# Side-chain replacements in a nanobody against an archaeal DUF91 protein

The target was a DUF91 domain-containing protein from Archaea, possibly a single domain of it. The site comprised a strand, its flanking loops and a neighbouring helix, all rich in charged residues.

Target sequence: MVTEFDMYPKVKECLRKRFPASDGWEIKHRDRRSSYEPDFVVERRIGGRIERVIVEVKAECKVTRNHISQINEYAKKLAGSNVRIVKKILVVPAHANTSIVPPDIEKIYLKSFYCK

Starting nanobody (VHH) sequence: QVQLVESGGGLVQPGGSLRLSCAASGFTFSDYVMNWVRQPPGKGLEWVSDISSDGSTTTYADSVEGRFTIIRDNDKKMVYLQMTSLKTEDTAVYYCARGMPYDDSDVWIIENSYEGQGTQVTVSS

The two are predicted to dock like this:
Amino acid sequence: MVTEFDMYPKVKECLRKRFPASDGWEIKHRDRRSSYEPDFVVERRIGGRIERVIVEVKAECKVTRNHISQINEYAKKLAGSNVRIVKKILVVPAHANTSIVPPDIEKIYLKSFYCK
Amino acid sequence: QVQLVESGGGLVQPGGSLRLSCAASGFTFSDYVMNWVRQPPGKGLEWVSDISSDGSTTTYADSVEGRFTIIRDNDKKMVYLQMTSLKTEDTAVYYCARGMPYDDSDVWIIENSYEGQGTQVTVSS
């Protein structure tokens, strides 16, 4: 069974290309599973403010309302007066059903991973 | 602002041919792998094909290999999908999607506000 841990190395590679350090981005990956933290936070400082990207990885074949609520709750918790959430990203295996994902959440599909 | 606009779909009989086009703007097109993906009726998105940033490498889903050809024109910022020997199971809305920069072909992305119109291909007797 494909797990989120199996996907993390490729996700980190994709995030480095999408959010390069040369543009000031720093990628923070939680080291252990926690329902209180997103899998990745990508952020940079611009003009005394922090721009932050919330990234969540799901190995499941179907994205659910709970998955959407989770990433939105992370965005709410990780925003602040000087911290702006500029993007929410959901990373899924190829062929995952993402039909309920709203357009304000970007979807990244990993071709090398198939959900069951 | 990234824009990808698909066109060229239509109604065609089994065994027929179509050529889809995708016009890109708002990013450095020649830096990116480009993809075609499709959504059959009542199903999720299905990856179809990709092409490397310089056009030298193409890959295809097993279900379309030998029948579809992906082509790009970096000067015009266009991606094409030449489809031949069409089957009823090819019926879908087709979208182009960019990948990661610099020939990372493992990934395709649906950007915010960009799950746009696609182009409908209907293969029916």

Residues were numbered sequentially along each chain, without an antibody scheme. The binder's long CDR3 loop ran beside target Glu106 to Lys111 and reached the helix between target Lys10 and Arg18. All structures and binding effects were computed, and would need experiments to confirm them.

## Trial 1: I109N/N112H

Binder Ile109, which lay against target Glu106, became asparagine. Binder Asn112, hydrogen-bonded to the backbone of that glutamate, became histidine. The pair came out behind in the prediction, so the start remained the working design. No reliable pose emerged. Lost nonpolar packing or a poorly fitting ring could have been responsible.

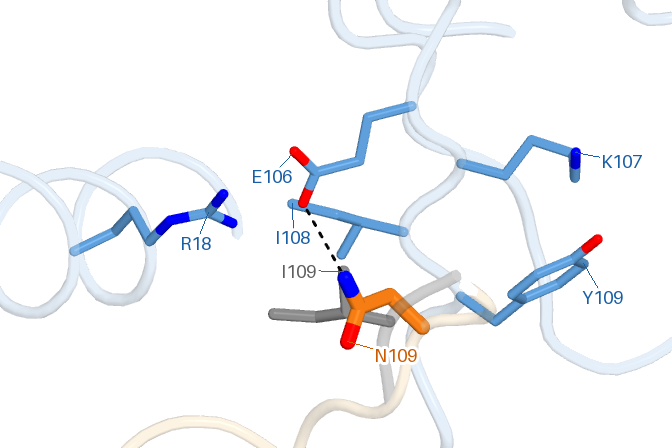
I109N is shown near target Arg18, Glu106 and Ile108, with the old side chain gray, the new one orange and target residues blue. In every panel, a dashed line is a polar contact in that particular model; the text counts only contacts that most of the models share.

## Trial 2: D106W/N112H

Binder Asp106 formed a salt bridge with target Lys10 and a backbone hydrogen bond with target Lys111. It became tryptophan, while histidine again replaced binder Asn112 at the target Glu106 backbone. Predicted binding was weaker, and both replacements were dropped. The binder could not be placed with confidence. Removing an acid beside a lysine was a plausible cost, although the histidine could also have contributed.

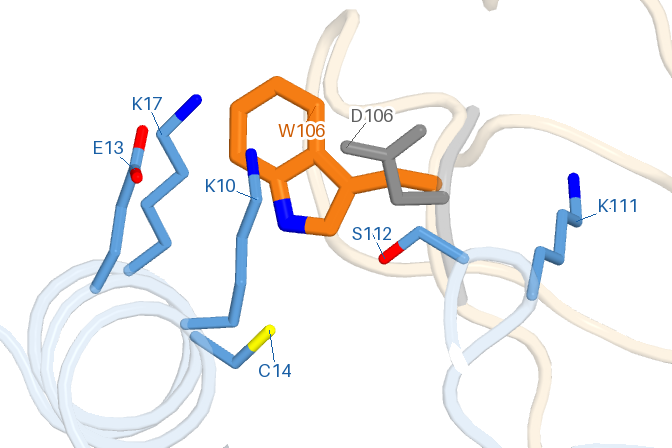
D106W is shown with target Lys10, Lys111 and Ser112.

## Trial 3: S105D/E111R

Aspartate replaced binder Ser105, whose backbone bonded to target Lys111, and arginine replaced binder Glu111, which formed a salt bridge with target Arg18 near target Glu106. The combination was predicted to be harmful and was set aside. Its contacts were uncertain. The charge reversal may have set two arginines against each other, but its effect was not isolated.

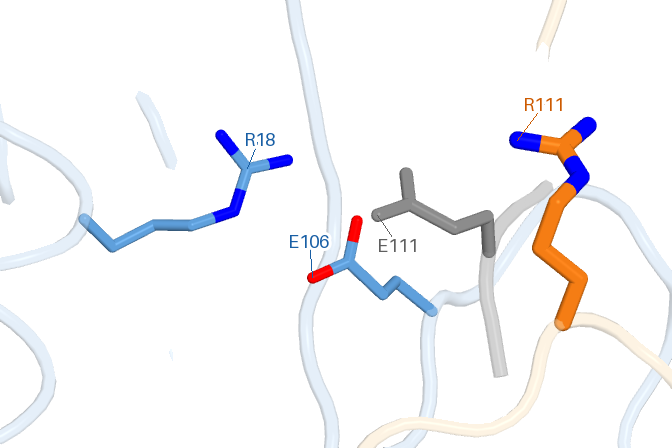
E111R is shown with target Arg18 and Glu106.

## Trial 4: I110L

Binder Ile110, which met target Lys107 through both packing and a backbone hydrogen bond, became leucine. Predicted binding was essentially unchanged, and the working design kept isoleucine. Leucine preserved the hydrogen bond without the packing, suggesting that this position had some latitude while the backbones stayed paired.

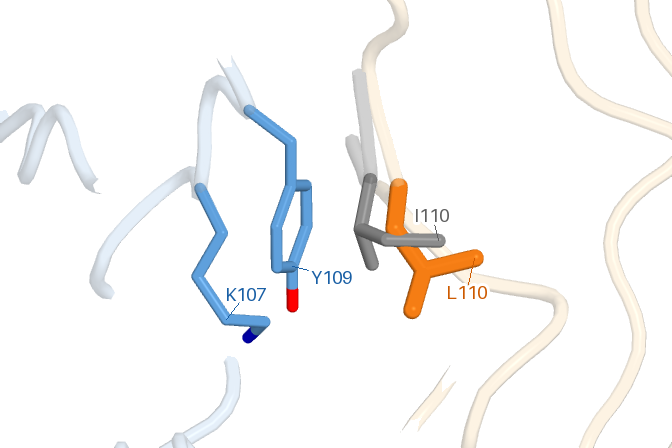
I110L is shown beside target Lys107 and Tyr109.

## Trial 5: W108D/I110D

Binder Trp108 paired with the backbone of target Tyr109 and rested against that residue and target Lys111. Binder Ile110 similarly engaged target Lys107. Both became aspartate. The variant came out far behind in the prediction and was discarded. It had no dependable pose. Although the nearby lysines offered opposite charges, aspartate is short and favors strands poorly, so it probably sacrificed both nonpolar cover and backbone pairing.

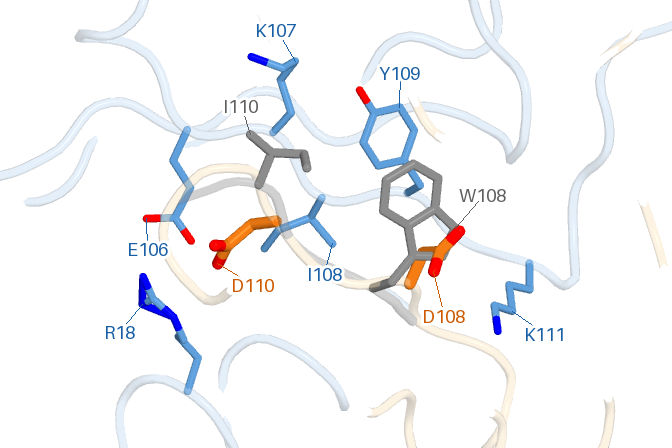
W108D/I110D is shown along target Lys107, Tyr109 and Lys111.

## Trial 6: N35S

At the end of CDR1, serine replaced binder Asn35, a hydrogen-bond partner of target Lys111. This weakened predicted binding, so asparagine stayed. The complex was too uncertain to read, but the shorter serine may have failed to reach the lysine or left a gap beside it.

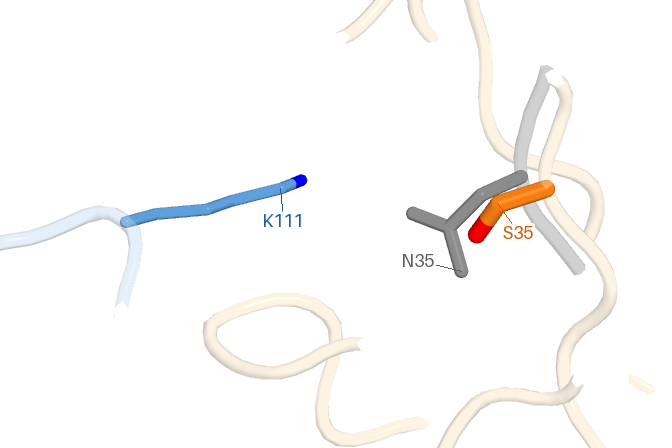
N35S is shown next to target Lys111.

## Trial 7: D50N/I109T

Binder Asp50, at the start of CDR2, formed a salt bridge with target Lys111 and became asparagine. Binder Ile109, against target Glu106, became threonine. Together they were predicted to be harmful, and neither was kept. No clear binding arrangement was found. One replacement removed a complementary charge and the other reduced nonpolar surface, and either could have accounted for the loss.

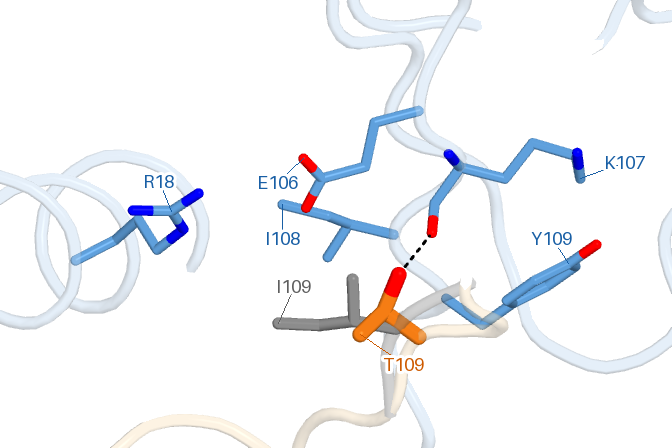
I109T is shown with target Arg18, Glu106 and Ile108.

## Trial 8: N112A

Alanine replaced binder Asn112, which had hydrogen-bonded to the backbone of target Glu106. The variant came out ahead in the prediction and became the working design. Ala112 nestled against target Asp104 and Glu106. Binder Ser113 also gained a backbone hydrogen bond with target Pro103, and binder Pro101 met target Lys17. The small methyl group probably let the chains approach closely enough to extend their pairing.

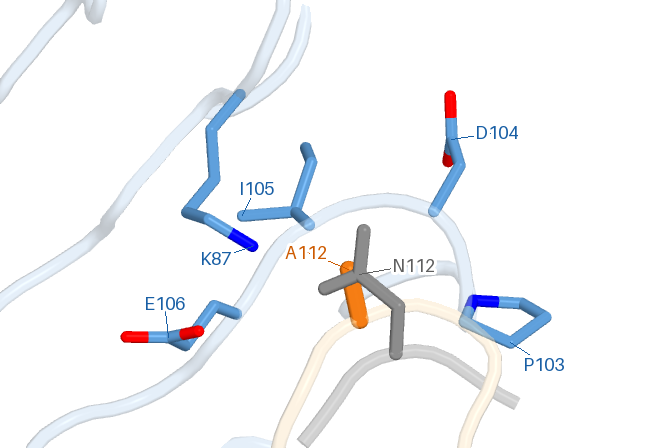
N112A is shown with target Pro103, Asp104, Ile105 and Glu106.

## Trial 9: M100V/W108F

Binder Met100, touching Cys14 on the target helix, became valine. Binder Trp108, against target Tyr109 and Lys111, became phenylalanine. Predicted binding was stronger, and both joined N112A in the working design. Val100 leaned on target Lys17, while Phe108 retained the tryptophan's packing partners and backbone bond. The more compact side chains may have fitted more easily, but neither could be credited alone.

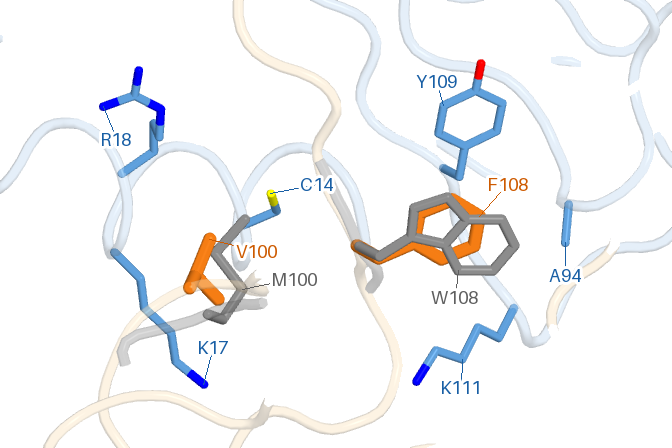
M100V/W108F is shown with target Cys14, Lys17, Tyr109 and Lys111.

## Trial 10: E111D

Binder Glu111, which now sat near the like-charged target Glu106 without its earlier salt bridge, was shortened to aspartate. The replacement was predicted to be harmless but brought no gain, so glutamate stayed. Aspartate remained near the same acid, probably leaving any repulsion unresolved. Elsewhere, binder Tyr102 and Val107 picked up packing with target Lys17 and Ile108, respectively, while binder Asp104 lost its salt bridge to target Lys10.

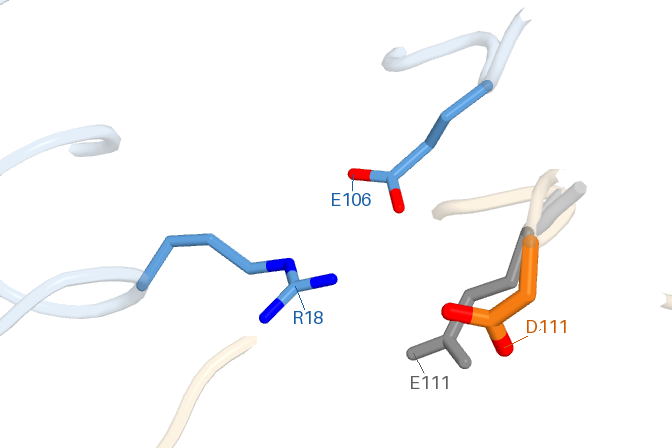
E111D is shown near target Arg18 and Glu106.

## Trial 11: A112D

Binder Ala112, in contact with target Asp104, became aspartate. Predicted binding was much weaker, and alanine was retained. The new carboxylate formed a salt bridge with target Lys87 but also pressed against target Asp104 and Glu106. Confining a negative charge among acids, especially near Glu106, probably cost more than the salt bridge returned.

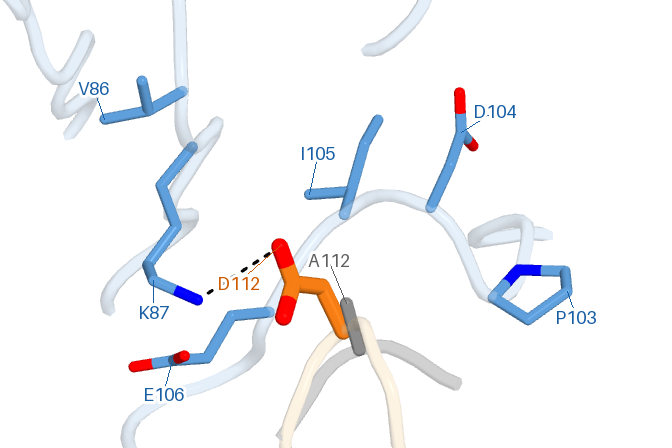
A112D is shown among target Lys87, Asp104 and Glu106.

## Trial 12: I110Y/A112K

Tyrosine replaced binder Ile110, which paired with the target strand and touched its Lys107 and Tyr109. Lysine replaced binder Ala112 beside target Asp104. This pair fell far behind in the prediction and was not carried forward. No trustworthy pose was obtained. Lysine suited the local acids in charge, but extra bulk at either position may have pushed the backbones apart.

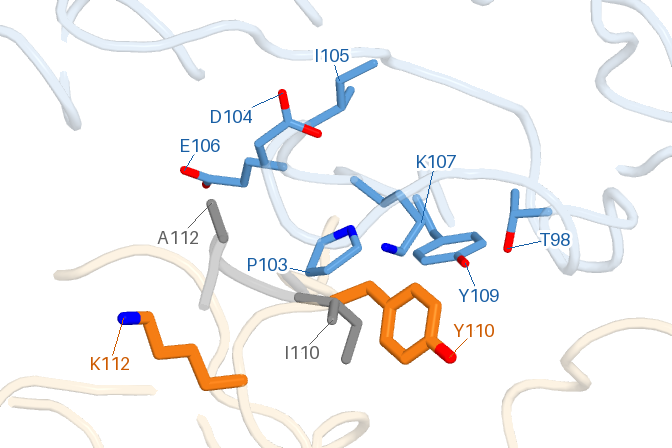
I110Y/A112K is shown with target Asp104, Glu106, Lys107 and Tyr109.

## Trial 13: I109A

Binder Ile109, lying across target Glu106 and Ile108, was trimmed to alanine. The replacement was predicted to be very harmful, so isoleucine stayed. Alanine only grazed the strand. Contacts shifted elsewhere too, with binder Val100 leaving target Lys17 and binder Pro101 meeting target Cys14. The branched side chain probably filled space against the strand and helped position the whole loop.

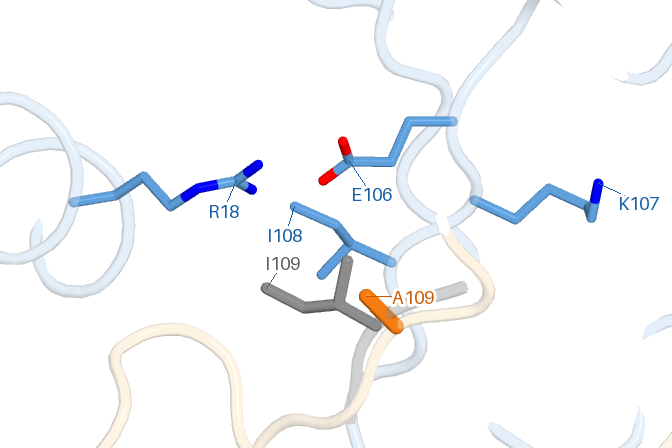
I109A is shown beside target Glu106, Lys107 and Ile108.

## Trial 14: N35F/F108I

Binder Asn35, hydrogen-bonded to target Lys111, became phenylalanine, and binder Phe108, against target Tyr109 and Lys111, became isoleucine. The variant came out about level in the prediction and was not adopted. Phe35 merely brushed the lysine. Binder Ile108 kept the backbone bond and lysine contact but lost packing against the tyrosine. The contacts did not explain why these losses were tolerated, though the result suggested that the hydrogen bond from position 35 was not always needed.

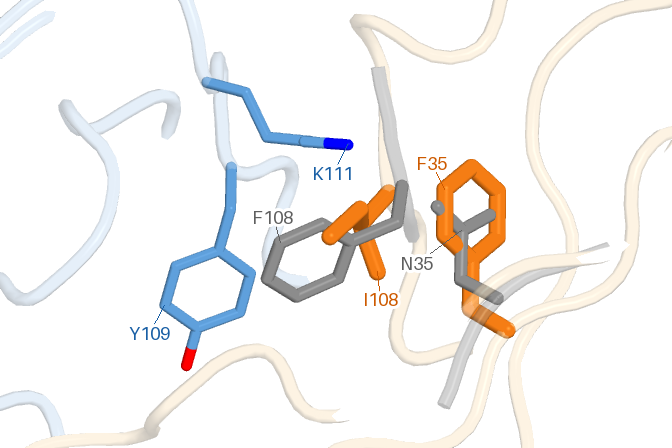
N35F/F108I is shown with target Tyr109 and Lys111.

## Trial 15: Y102G/S113G

Glycine replaced both binder Tyr102, which had no persistent target contact, and binder Ser113, by now only in marginal contact with target Pro103. The pair was predicted to be helpful and entered the working design. Gly113 formed a backbone hydrogen bond with that proline, and the backbone of binder Trp47 gained one with target His95. Gly102 made no lasting contact. Glycine's wider range of backbone angles may have helped the loop settle, through either position or both.

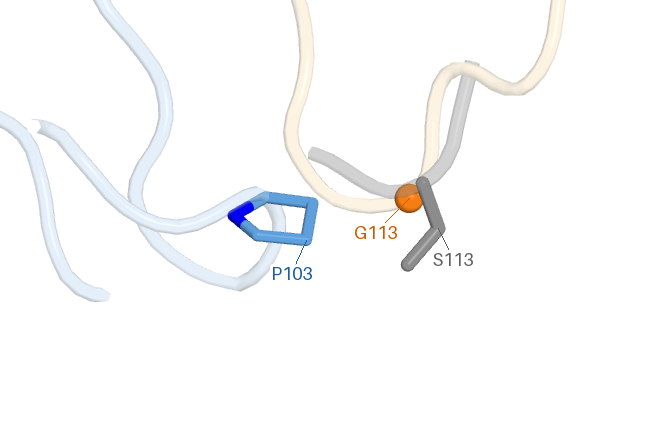
S113G is shown beside target Pro103.

## The final design and what the target favored

The best design overall carried M100V/Y102G/W108F/N112A/S113G. It came out far ahead of the start in the prediction, with a confidently modelled interface.

Final sequence: QVQLVESGGGLVQPGGSLRLSCAASGFTFSDYVMNWVRQPPGKGLEWVSDISSDGSTTTYADSVEGRFTIIRDNDKKMVYLQMTSLKTEDTAVYYCARGVPGDDSDVFIIEAGYEGQGTQVTVSS

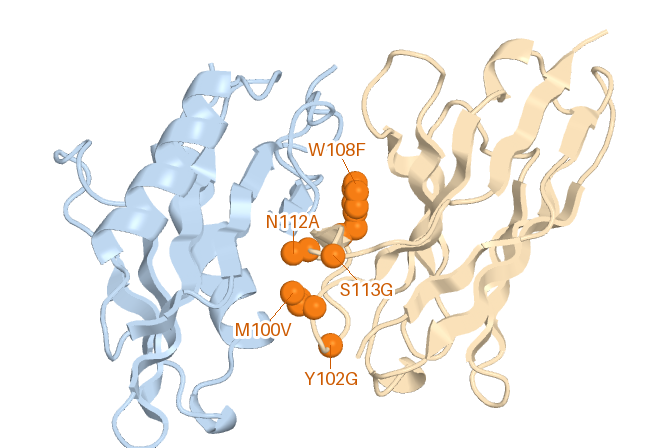
The whole final complex is shown with the target pale blue, the binder pale orange and side chains that differ from the start as orange spheres.

The predictions favored a CDR3 that paired backbone to backbone with the target, joining binder positions 106, 108, 110 and 113 to target Lys111, Tyr109, Lys107 and Pro103. Along this stretch they favored nonpolar binder side chains: phenylalanine at 108, with some latitude, isoleucine at 109, and isoleucine or leucine at 110. Small residues suited the end of the loop, most clearly alanine at 112. Valine at 100 and the glycines at 102 and 113 were supported only as parts of pairs.

Around this core, the modelled binder met target Lys111 with Asn35, Trp47 and Asp50, and target Lys10 and Lys17 with the acidic Asp104. The predictions argued against shrinking binder position 109 to alanine, placing aspartate at 112 or using serine at 35. They also disfavored aspartates together at 108 and 110, and bulkier residues together at 110 and 112.